The target is a CRP/FNR family transcriptional regulator from Bacillaceae.

Target sequence: MCFRICSVGEIIGELTLFTNEPKYLLTAKVIEDGEVAVIKKDYLEEQLLLNPTLTFEYMQWLSNHARRTQTKFRDLILHGKKGALYSTLIRMCNSYGIRLKNGSILIDLPLKNQDLANFCGTTRESVNRMLNSLKQNGVISVSKGKITIHDLDYLKKEVQCDNCPVEICRIE

Starting nanobody, numbered sequentially like the target: DVQLQESGGGLVQAGGSLRLSCAASGSILSFDLVGWWRQAPGKEREFVARILKSGKINLADSVKGRFTISIDSAENTLALQMNRLKPEDTAVYYCFAFNDDDYWGQGTQVTVSS

The predicted pose of the binder on its target:
């Protein structure tokens, strides 16, 4: 099961900060080639203690991240398999979406149906069926492994995420 | 392979009406989405109206209540009824269709004089 997809400016491993027994609880997997900056835990903790402005920014980031996790968990539990898929697609639009000239949104991330199944806590076969239904209804199109959303409001009605801020309704 | 041909553009006084029509070489109902976009001189092409395969209609806020989009399946045409036209509506209007690829018409000029 996948919890996050991260891009430029996102942090991983942060939950070990200020803990007595730091241990990674999740696995990170590279989807696209790239570079990461590595910061030692002890060094970052020291800098946070010495710099109140940096600490405030970190606390704001941590609060937003906690709210993202909480709302993802809510969406996966409360709305069934269909709602879980629709919530995932909406979050991917907010995180990786490119607005096309035709008014649709391209999710600029190649995704296998197995990857979507892992996010939704369901089977690849269930994802295939739901995506085909969305395609037949003109809600989405799929080309070159990327999904384009033509009717975002159709997806939003199922999951009732009208009150989620865009900064929270993300996949990171 | 898909060809779209607009008609019905022209010059009209403010407050007037025009009806644009778009003929498609293939079945217009086969597309995931069909619609109308427009481009004013010196501006980017902007969304006006669309119909999704589901039958859902979206209109740009600037044209809501004035423009109506429809499909005539018997004639295999997409129509845009434009009422209470304003000088701001002056543009080249493009018929648009989408499935796996984008298909655009050649455009028809609409000019609204004050």
């Amino acid at each position: 099961m996948c919890f996050r997809i991260c891009s430029v400016g996102e942090i991983i491993g942060e939950l070990t900060l200020f803990t007595n027994e730091p241990k990674y609880l999740l696995t990170a997997k590279v989807i696209e080639d790239g570079e990461v900056a590595v910061i030692k835990k002890d060094y970052l903790e020291e800098q946070l203690l010495l710099n109140p402005t940096l600490t405030f920014e970190y606390m704001q980031w941590l609060s937003n991240h906690a709210r993202r996790t909480q709302t993802k968990f809510r969406d996966l539990i409360l709305h069934g398999k269909k709602g879980a898929l629709y919530s995932t697609l909406i979050r991917m639009c907010n995180s990786y979406g490119i607005r096309l000239k035709n008014g649709s949104i391209l999710i600029d991330l190649p995704l296998k149906n197995q990857d979507l199944a892992n996010f939704c806590g369901t089977t690849r076969e269930s994802v295939n069926r739901m995506l085909n239904s969305l395609k037949q209804n003109g809600v989405i199109s799929v080309s070159k492994g990327k999904i384009t959303i033509h009717d975002l409001d159709y997806l939003k009605k199922e999951v009732q995420c009208d009150n989620c801020p865009v900064e929270i309704c993300r996949i990171e | 392979d898909v060809q779209l041909q607009e008609s019905g553009g022209g010059l009209v006084q403010a407050g007037g009406s025009l009806r644009l029509s778009c003929a498609a070489s293939g079945s217009i109902l086969s597309f995931d989405l069909v619609g109308w976009w427009r481009q004013a001189p010196g501006k980017e092409r902007e969304f006006v109206a669309r119909i999704l395969k589901s039958g859902k209609i979206n209109l740009a806020d600037s044209v809501k209540g004035r423009f109506t989009i429809s499909i005539d399946s018997a004639e295999n045409t997409l129509a845009l009824q434009m009422n209470r036209l304003k000088p701001e509506d002056t543009a080249v209007y493009y018929c648009f269709a989408f499935n796996d690829d984008d298909y655009w018409g050649q455009g028809t000029q609409v000019t609204v004089s004050s």

All structures and binding effects described here come from computation, and none has been measured.

## Round 1: D32M/L52I

The first replacements are D32M in the nanobody's CDR1 and L52I in its CDR2. The starting design has no reliable modelled pose, so neither old residue has known contacts.

Predicted affinity rises sharply, and both replacements are kept. M32 rests against target K135 and G138, and I52 against target G138 and H150. Glycine has no side chain, so G138 may offer exposed backbone for nonpolar groups to cover. Either replacement, or both, could be responsible.

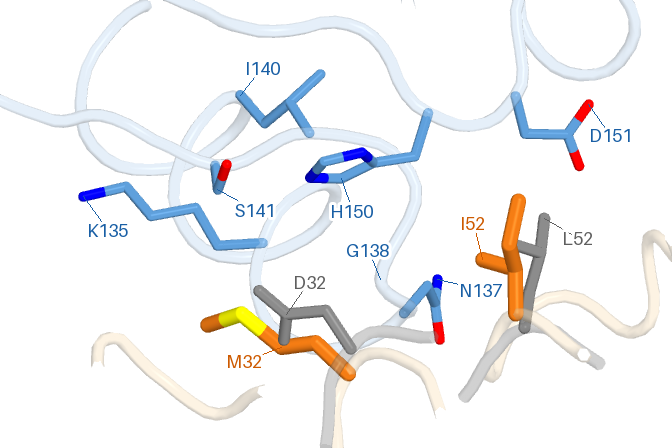
D32M and L52I near target K135, G138 and H150, with old side chains gray, new ones orange and target residues blue. The close-ups each come from a single predicted structure, whose polar contacts are dashed; the text counts only contacts that most of the models share.

## Round 2: R50K/F98L

Binder R50, in CDR2, hydrogen-bonds to target S104 and the backbones of N102 and H150, and also lies against N102. Binder F98, in CDR3, packs against target S141.

The pair brings a steep fall in predicted affinity and leaves no dependable pose. Lysine keeps the charge but probably cannot reproduce arginine's spread of hydrogen bonds, while leucine lacks phenylalanine's flat ring.

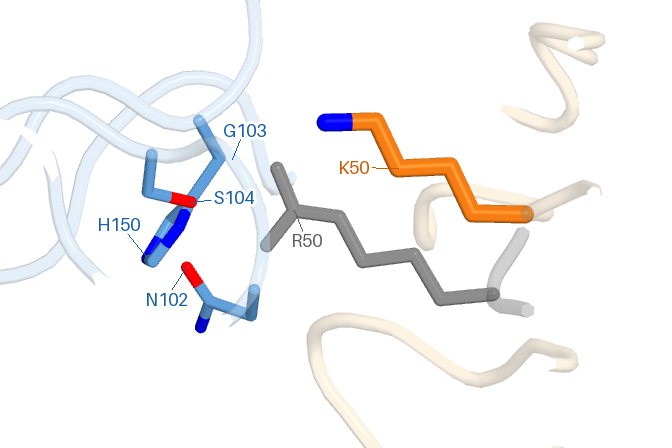
R50K beside target N102, S104 and H150.

## Round 3: I52E

Binder I52, which covers target G138 and H150, becomes glutamate.

Predicted affinity falls sharply, and the binder cannot be placed with confidence. Burying a carboxylate here is probably costly, especially with the target's acidic D151 nearby.

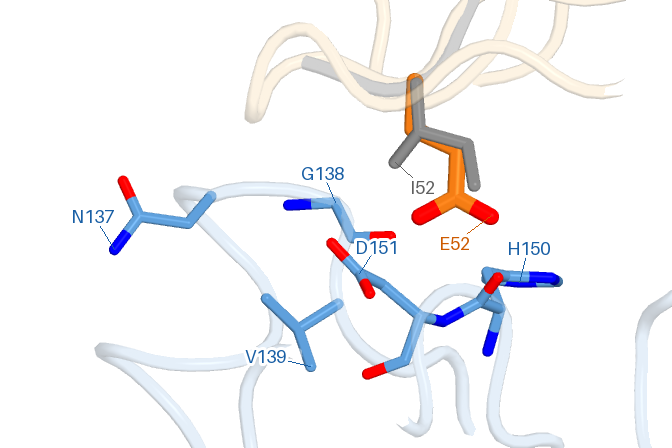
I52E, overlaid on the earlier pose, with target G138, H150 and D151.

## Round 4: S54T/N58D

In CDR2, S54 hydrogen-bonds to target D151 and makes a backbone-to-backbone hydrogen bond with target N137. Binder N58 only grazes target N102 and H150.

Predicted affinity rises, making this the best design so far. T54 keeps the bond to D151 and now packs against target Y154, though the backbone bond disappears, as does a salt bridge from binder K56 to target D153. D58 remains marginal. Threonine's extra methyl is a plausible source of the gain, but the aspartate may contribute too.

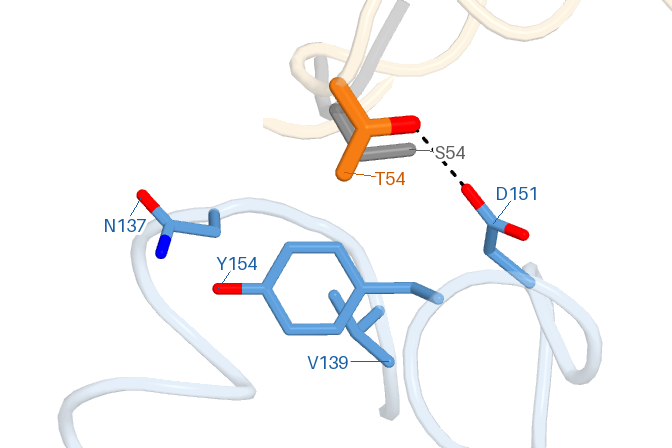
S54T among target N137, D151 and Y154.

## Round 5: K53L/K56L

Both CDR2 lysines become leucine. K53 hydrogen-bonds to the backbone of target Q136 and leans on N137, while K56 lies against target D151.

There is a large fall in predicted affinity, with no credible pose. Leucine cannot donate a side-chain hydrogen bond or complement an acidic neighbour, so either loss could matter.

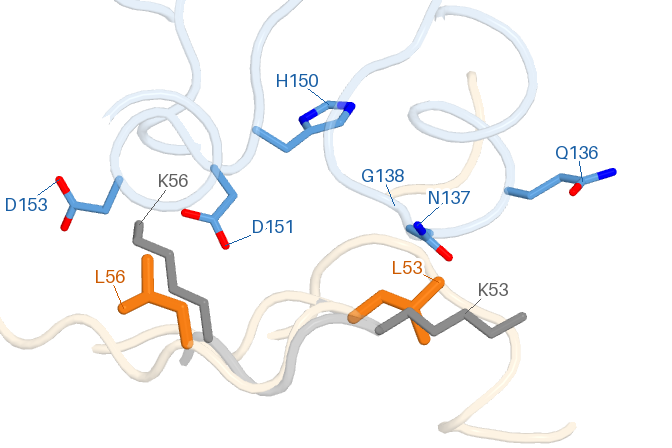
K53L and K56L near target Q136, N137 and D151.

## Round 6: L33I/K53Y

Binder L33, in CDR1, packs against target H150, and binder K53 reaches target Q136 and N137.

Predicted affinity falls a long way, and the pose becomes uncertain. Isoleucine branches closer to the backbone than leucine and may meet H150 less well, while a rigid tyrosine ring may be unable to follow lysine's path.

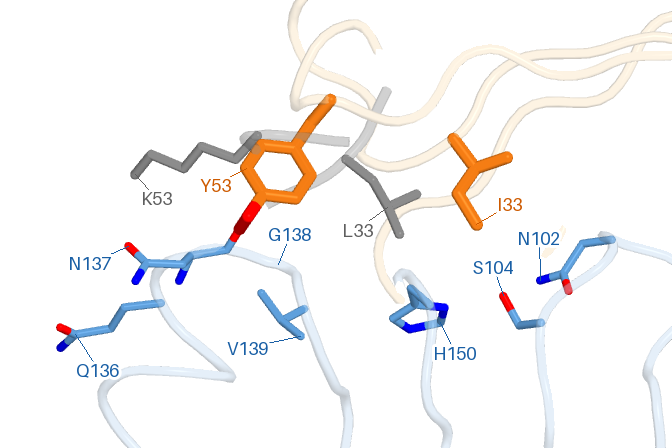
L33I and K53Y with target Q136, N137 and H150.

## Round 7: L33N/K56L

This round pairs a polar residue at binder L33, which touches target H150, with leucine at binder K56, which touches target D151.

The result is a sharp fall in predicted affinity and no reliable pose. Asparagine may be too polar to replace leucine's packing. K56L has now appeared in two unfavorable pairs, which is suggestive but does not isolate its effect.

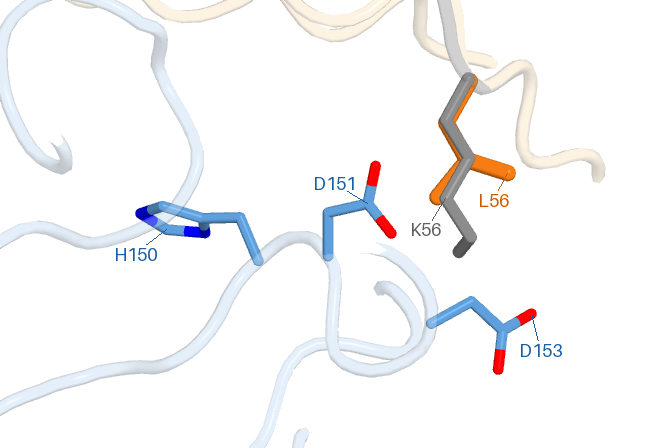
K56L near target H150, D151 and D153.

## Round 8: K53N

Binder K53, with its contacts to target Q136 and N137, is replaced on its own.

Predicted affinity falls steeply, and no convincing pose remains. Asparagine can donate hydrogen bonds, so polarity alone seems insufficient. Lysine's reach, its charge or both probably matter, which also fits the leucine and tyrosine variants.

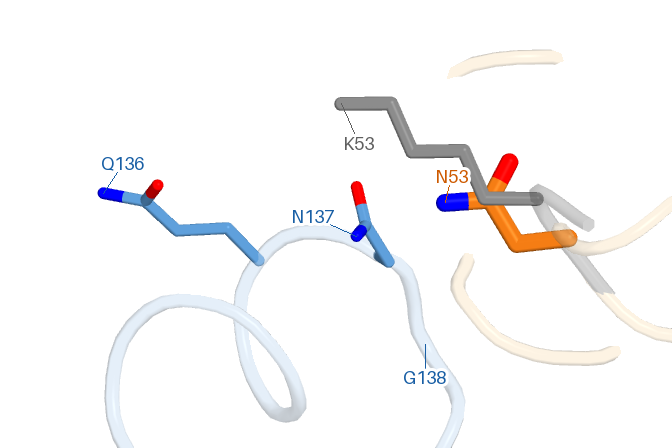
K53N beside target Q136, N137 and G138.

## Round 9: I52V/T54Y

Binder I52 sits on target G138 and H150, while binder T54 bonds to target D151 and packs against Y154.

Together the replacements cause a large fall in predicted affinity, without a trustworthy pose. Valine may leave a gap by removing a carbon, and tyrosine puts its hydroxyl much farther out than threonine does, perhaps overshooting D151.

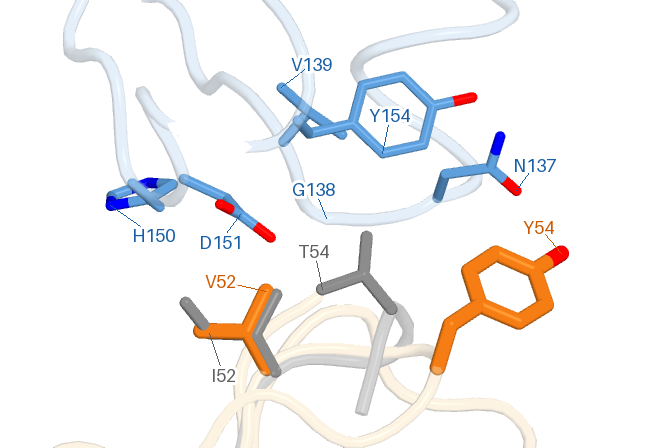
I52V and T54Y, overlaid on the earlier pose, with target G138, H150, D151 and Y154.

## Round 10: L33V

Binder L33, which rests on target H150, is shortened to valine.

Predicted affinity falls, though a pose survives. V33 still touches H150, but its neighbours shift. Binder M32 trades target K135 for H150, and binder R50 gains contact with target G103, including a backbone hydrogen bond. Binder I52 loses target G138, and framework F47 loses target N102. Leucine's shape may hold the binder at the spacing these other contacts need.

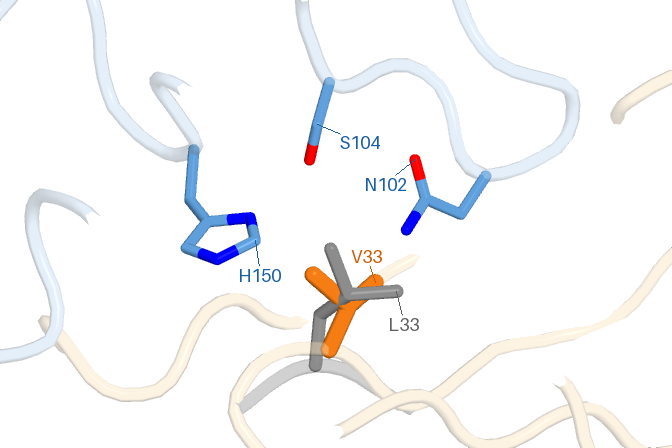
L33V, with the old binder overlaid on the new pose, near target N102, S104 and H150.

## Round 11: I52P/F98S

Binder I52 packs against target G138 and H150, and binder F98 against target S141.

Predicted affinity falls sharply, with no well-defined pose. Proline may distort CDR2, and serine gives up nearly all of the ring's packing surface. Their separate costs are unknown.

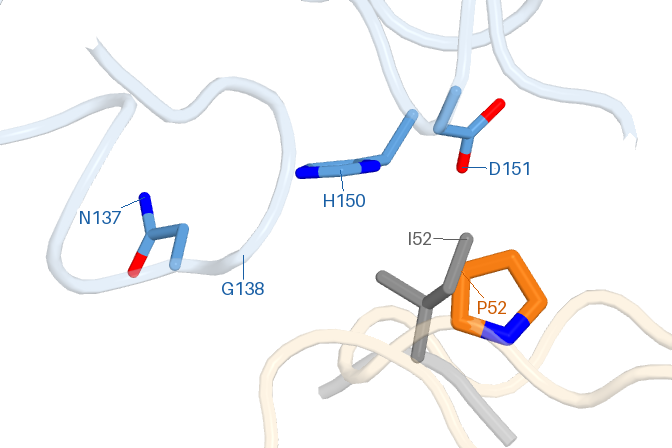
I52P near target G138, H150 and D151.

## Round 12: M32P

In the best design so far, binder M32 lies along target K135, Q136 and G138.

With proline, predicted affinity rises, and the replacement is carried forward. P32 only brushes those residues and N137, so the contacts do not explain the gain. Proline restricts the backbone and may hold CDR1 in a shape suited to binding.

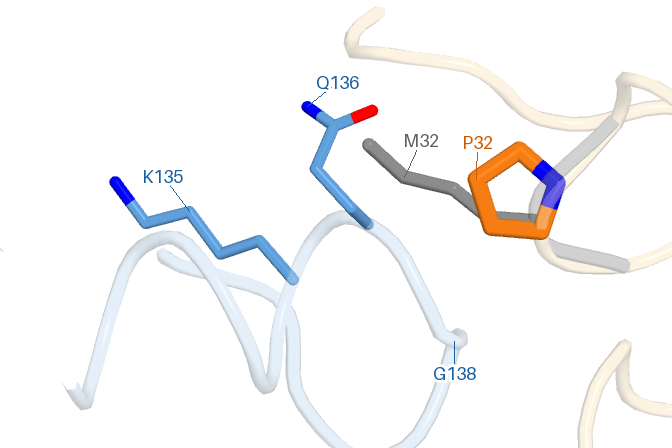
M32P beside target K135, Q136 and G138.

## Round 13: P32M/I52L

Both positions return to earlier residues. Binder P32 lightly touches target K135 through G138, and binder I52 packs against G138 and H150.

A large fall in predicted affinity follows. M32 now packs only against G138, while L52 touches H150 and D151 but leaves G138. Undoing the proline presumably explains part of the loss. Its size suggests that leucine also fits less well than isoleucine, despite their identical composition.

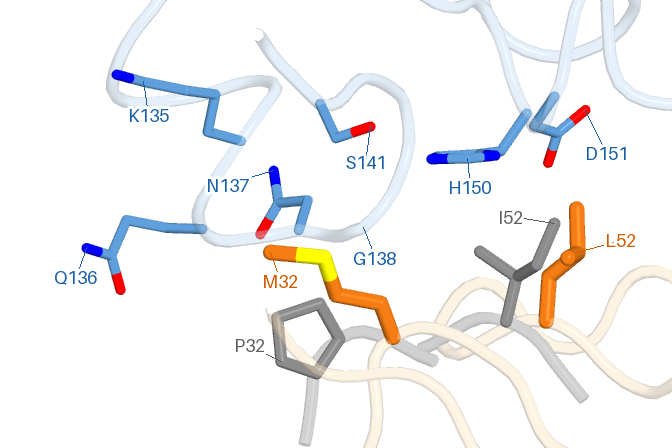
P32M and I52L near target G138, H150 and D151.

## Round 14: I52Y

Tyrosine takes the place of binder I52 against target G138 and H150.

Predicted affinity falls steeply, and the binder has no dependable placement. The ring is probably too bulky for the space. Alongside the glutamate result, this points to requirements of both shape and nonpolar character.

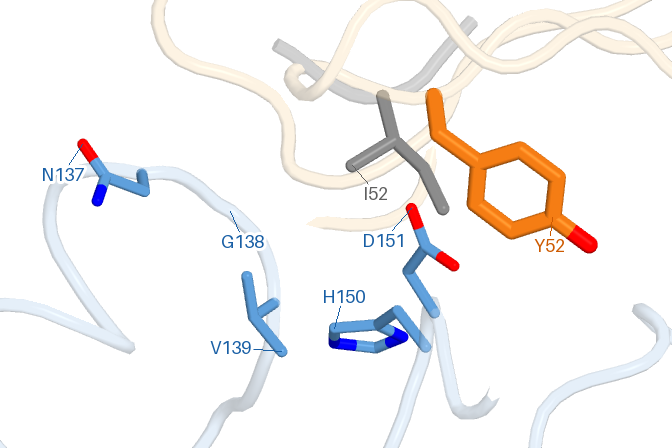
I52Y among target G138, H150 and D151.

## Round 15: I52M/K53V

Binder I52 covers target G138 and H150. In the current pose, binder K53 packs against target N137 without its earlier hydrogen bond.

Once more predicted affinity falls far, leaving no reliable pose. Methionine lacks isoleucine's compact branch, and valine lacks lysine's length and charge. Either could account for the loss.

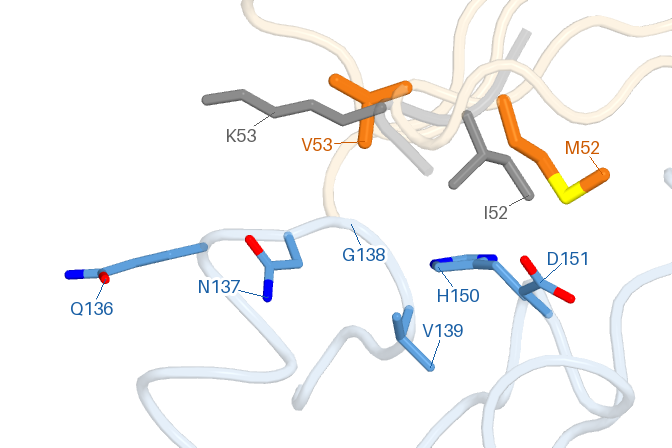
I52M and K53V with target N137, G138 and H150.

## Round 16: D58E/F98I

Binder D58 skims target N102 and H150, while binder F98 rests on target S141.

Predicted affinity falls. E58 makes only glancing contact with target N102 and G103, and I98 has no lasting contact with the target. Binder K56 gains a salt bridge to target D151, but this does not compensate. Losing the ring's packing is a plausible cause, although D58E may share the cost.

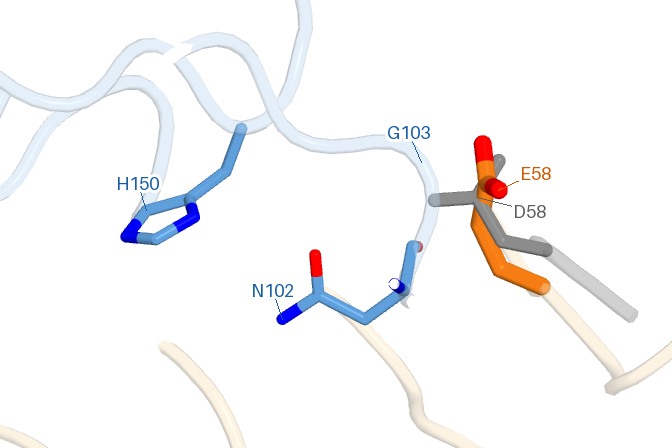
D58E near target N102, G103 and H150.

## Round 17: P32G/D58P

Both old binder residues touch the target lightly, P32 along K135 through G138 and D58 at N102 and H150.

The fall in predicted affinity is large. G32 still brushes target Q136 through G138, while P58 makes no steady contact. Binder R50 loses its bond to the H150 backbone, and binder T54 loses its packing on target N137, although binder K56 gains salt bridges to target D151 and D153. Glycine may loosen CDR1 and proline may strain CDR2, so even lightly touching residues could matter through loop shape.

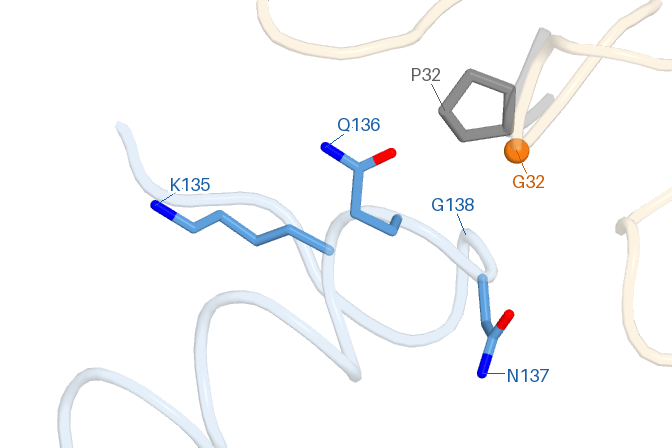
P32G beside target Q136, N137 and G138.

## What the predictions favor

The best design overall comes from round 12 and carries D32P/L52I/S54T/N58D. Its predicted affinity is far above that of the start, and its modelled interface is moderately confident.

Final sequence: DVQLQESGGGLVQAGGSLRLSCAASGSILSFPLVGWWRQAPGKEREFVARIIKTGKIDLADSVKGRFTISIDSAENTLALQMNRLKPEDTAVYYCFAFNDDDYWGQGTQVTVSS

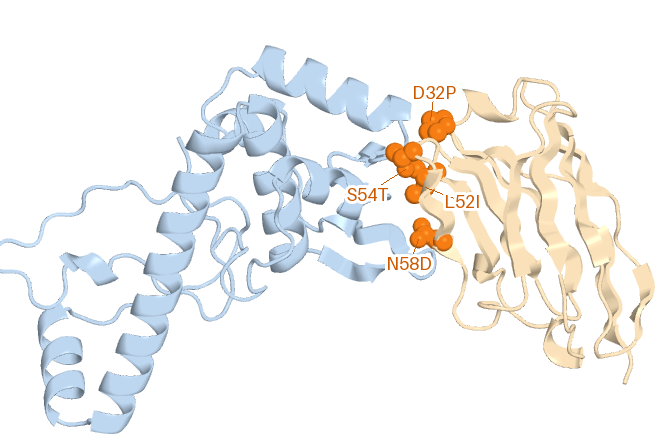
The final complex, with the target pale blue, the binder pale orange and side chains that differ from the start as orange spheres.

The predictions favor a binder that packs closely around target G138 and H150, with CDR2 carrying most of the interface. Position 52 appears to need isoleucine's compact nonpolar shape, and position 33 prefers leucine against H150. Position 53 favors a long, positively charged lysine along target N137, while proline at 32 probably helps through loop shape.

Other preferences rest on paired replacements and are less certain. They are arginine at 50 for hydrogen bonds to target N102, S104 and H150, threonine at 54 for target D151 and Y154, lysine at 56 beside D151, and phenylalanine at 98 against target S141. Aspartate at 58 is retained without separate evidence of benefit, and framework F47 packs against target N102 but is never varied.

The predictions argue against charge or aromatic bulk at 52 and shorter side chains at 33 or 53. Seemingly conservative swaps deserve caution, and extra salt bridges from binder K56 do not make up for lost packing or hydrogen bonds elsewhere.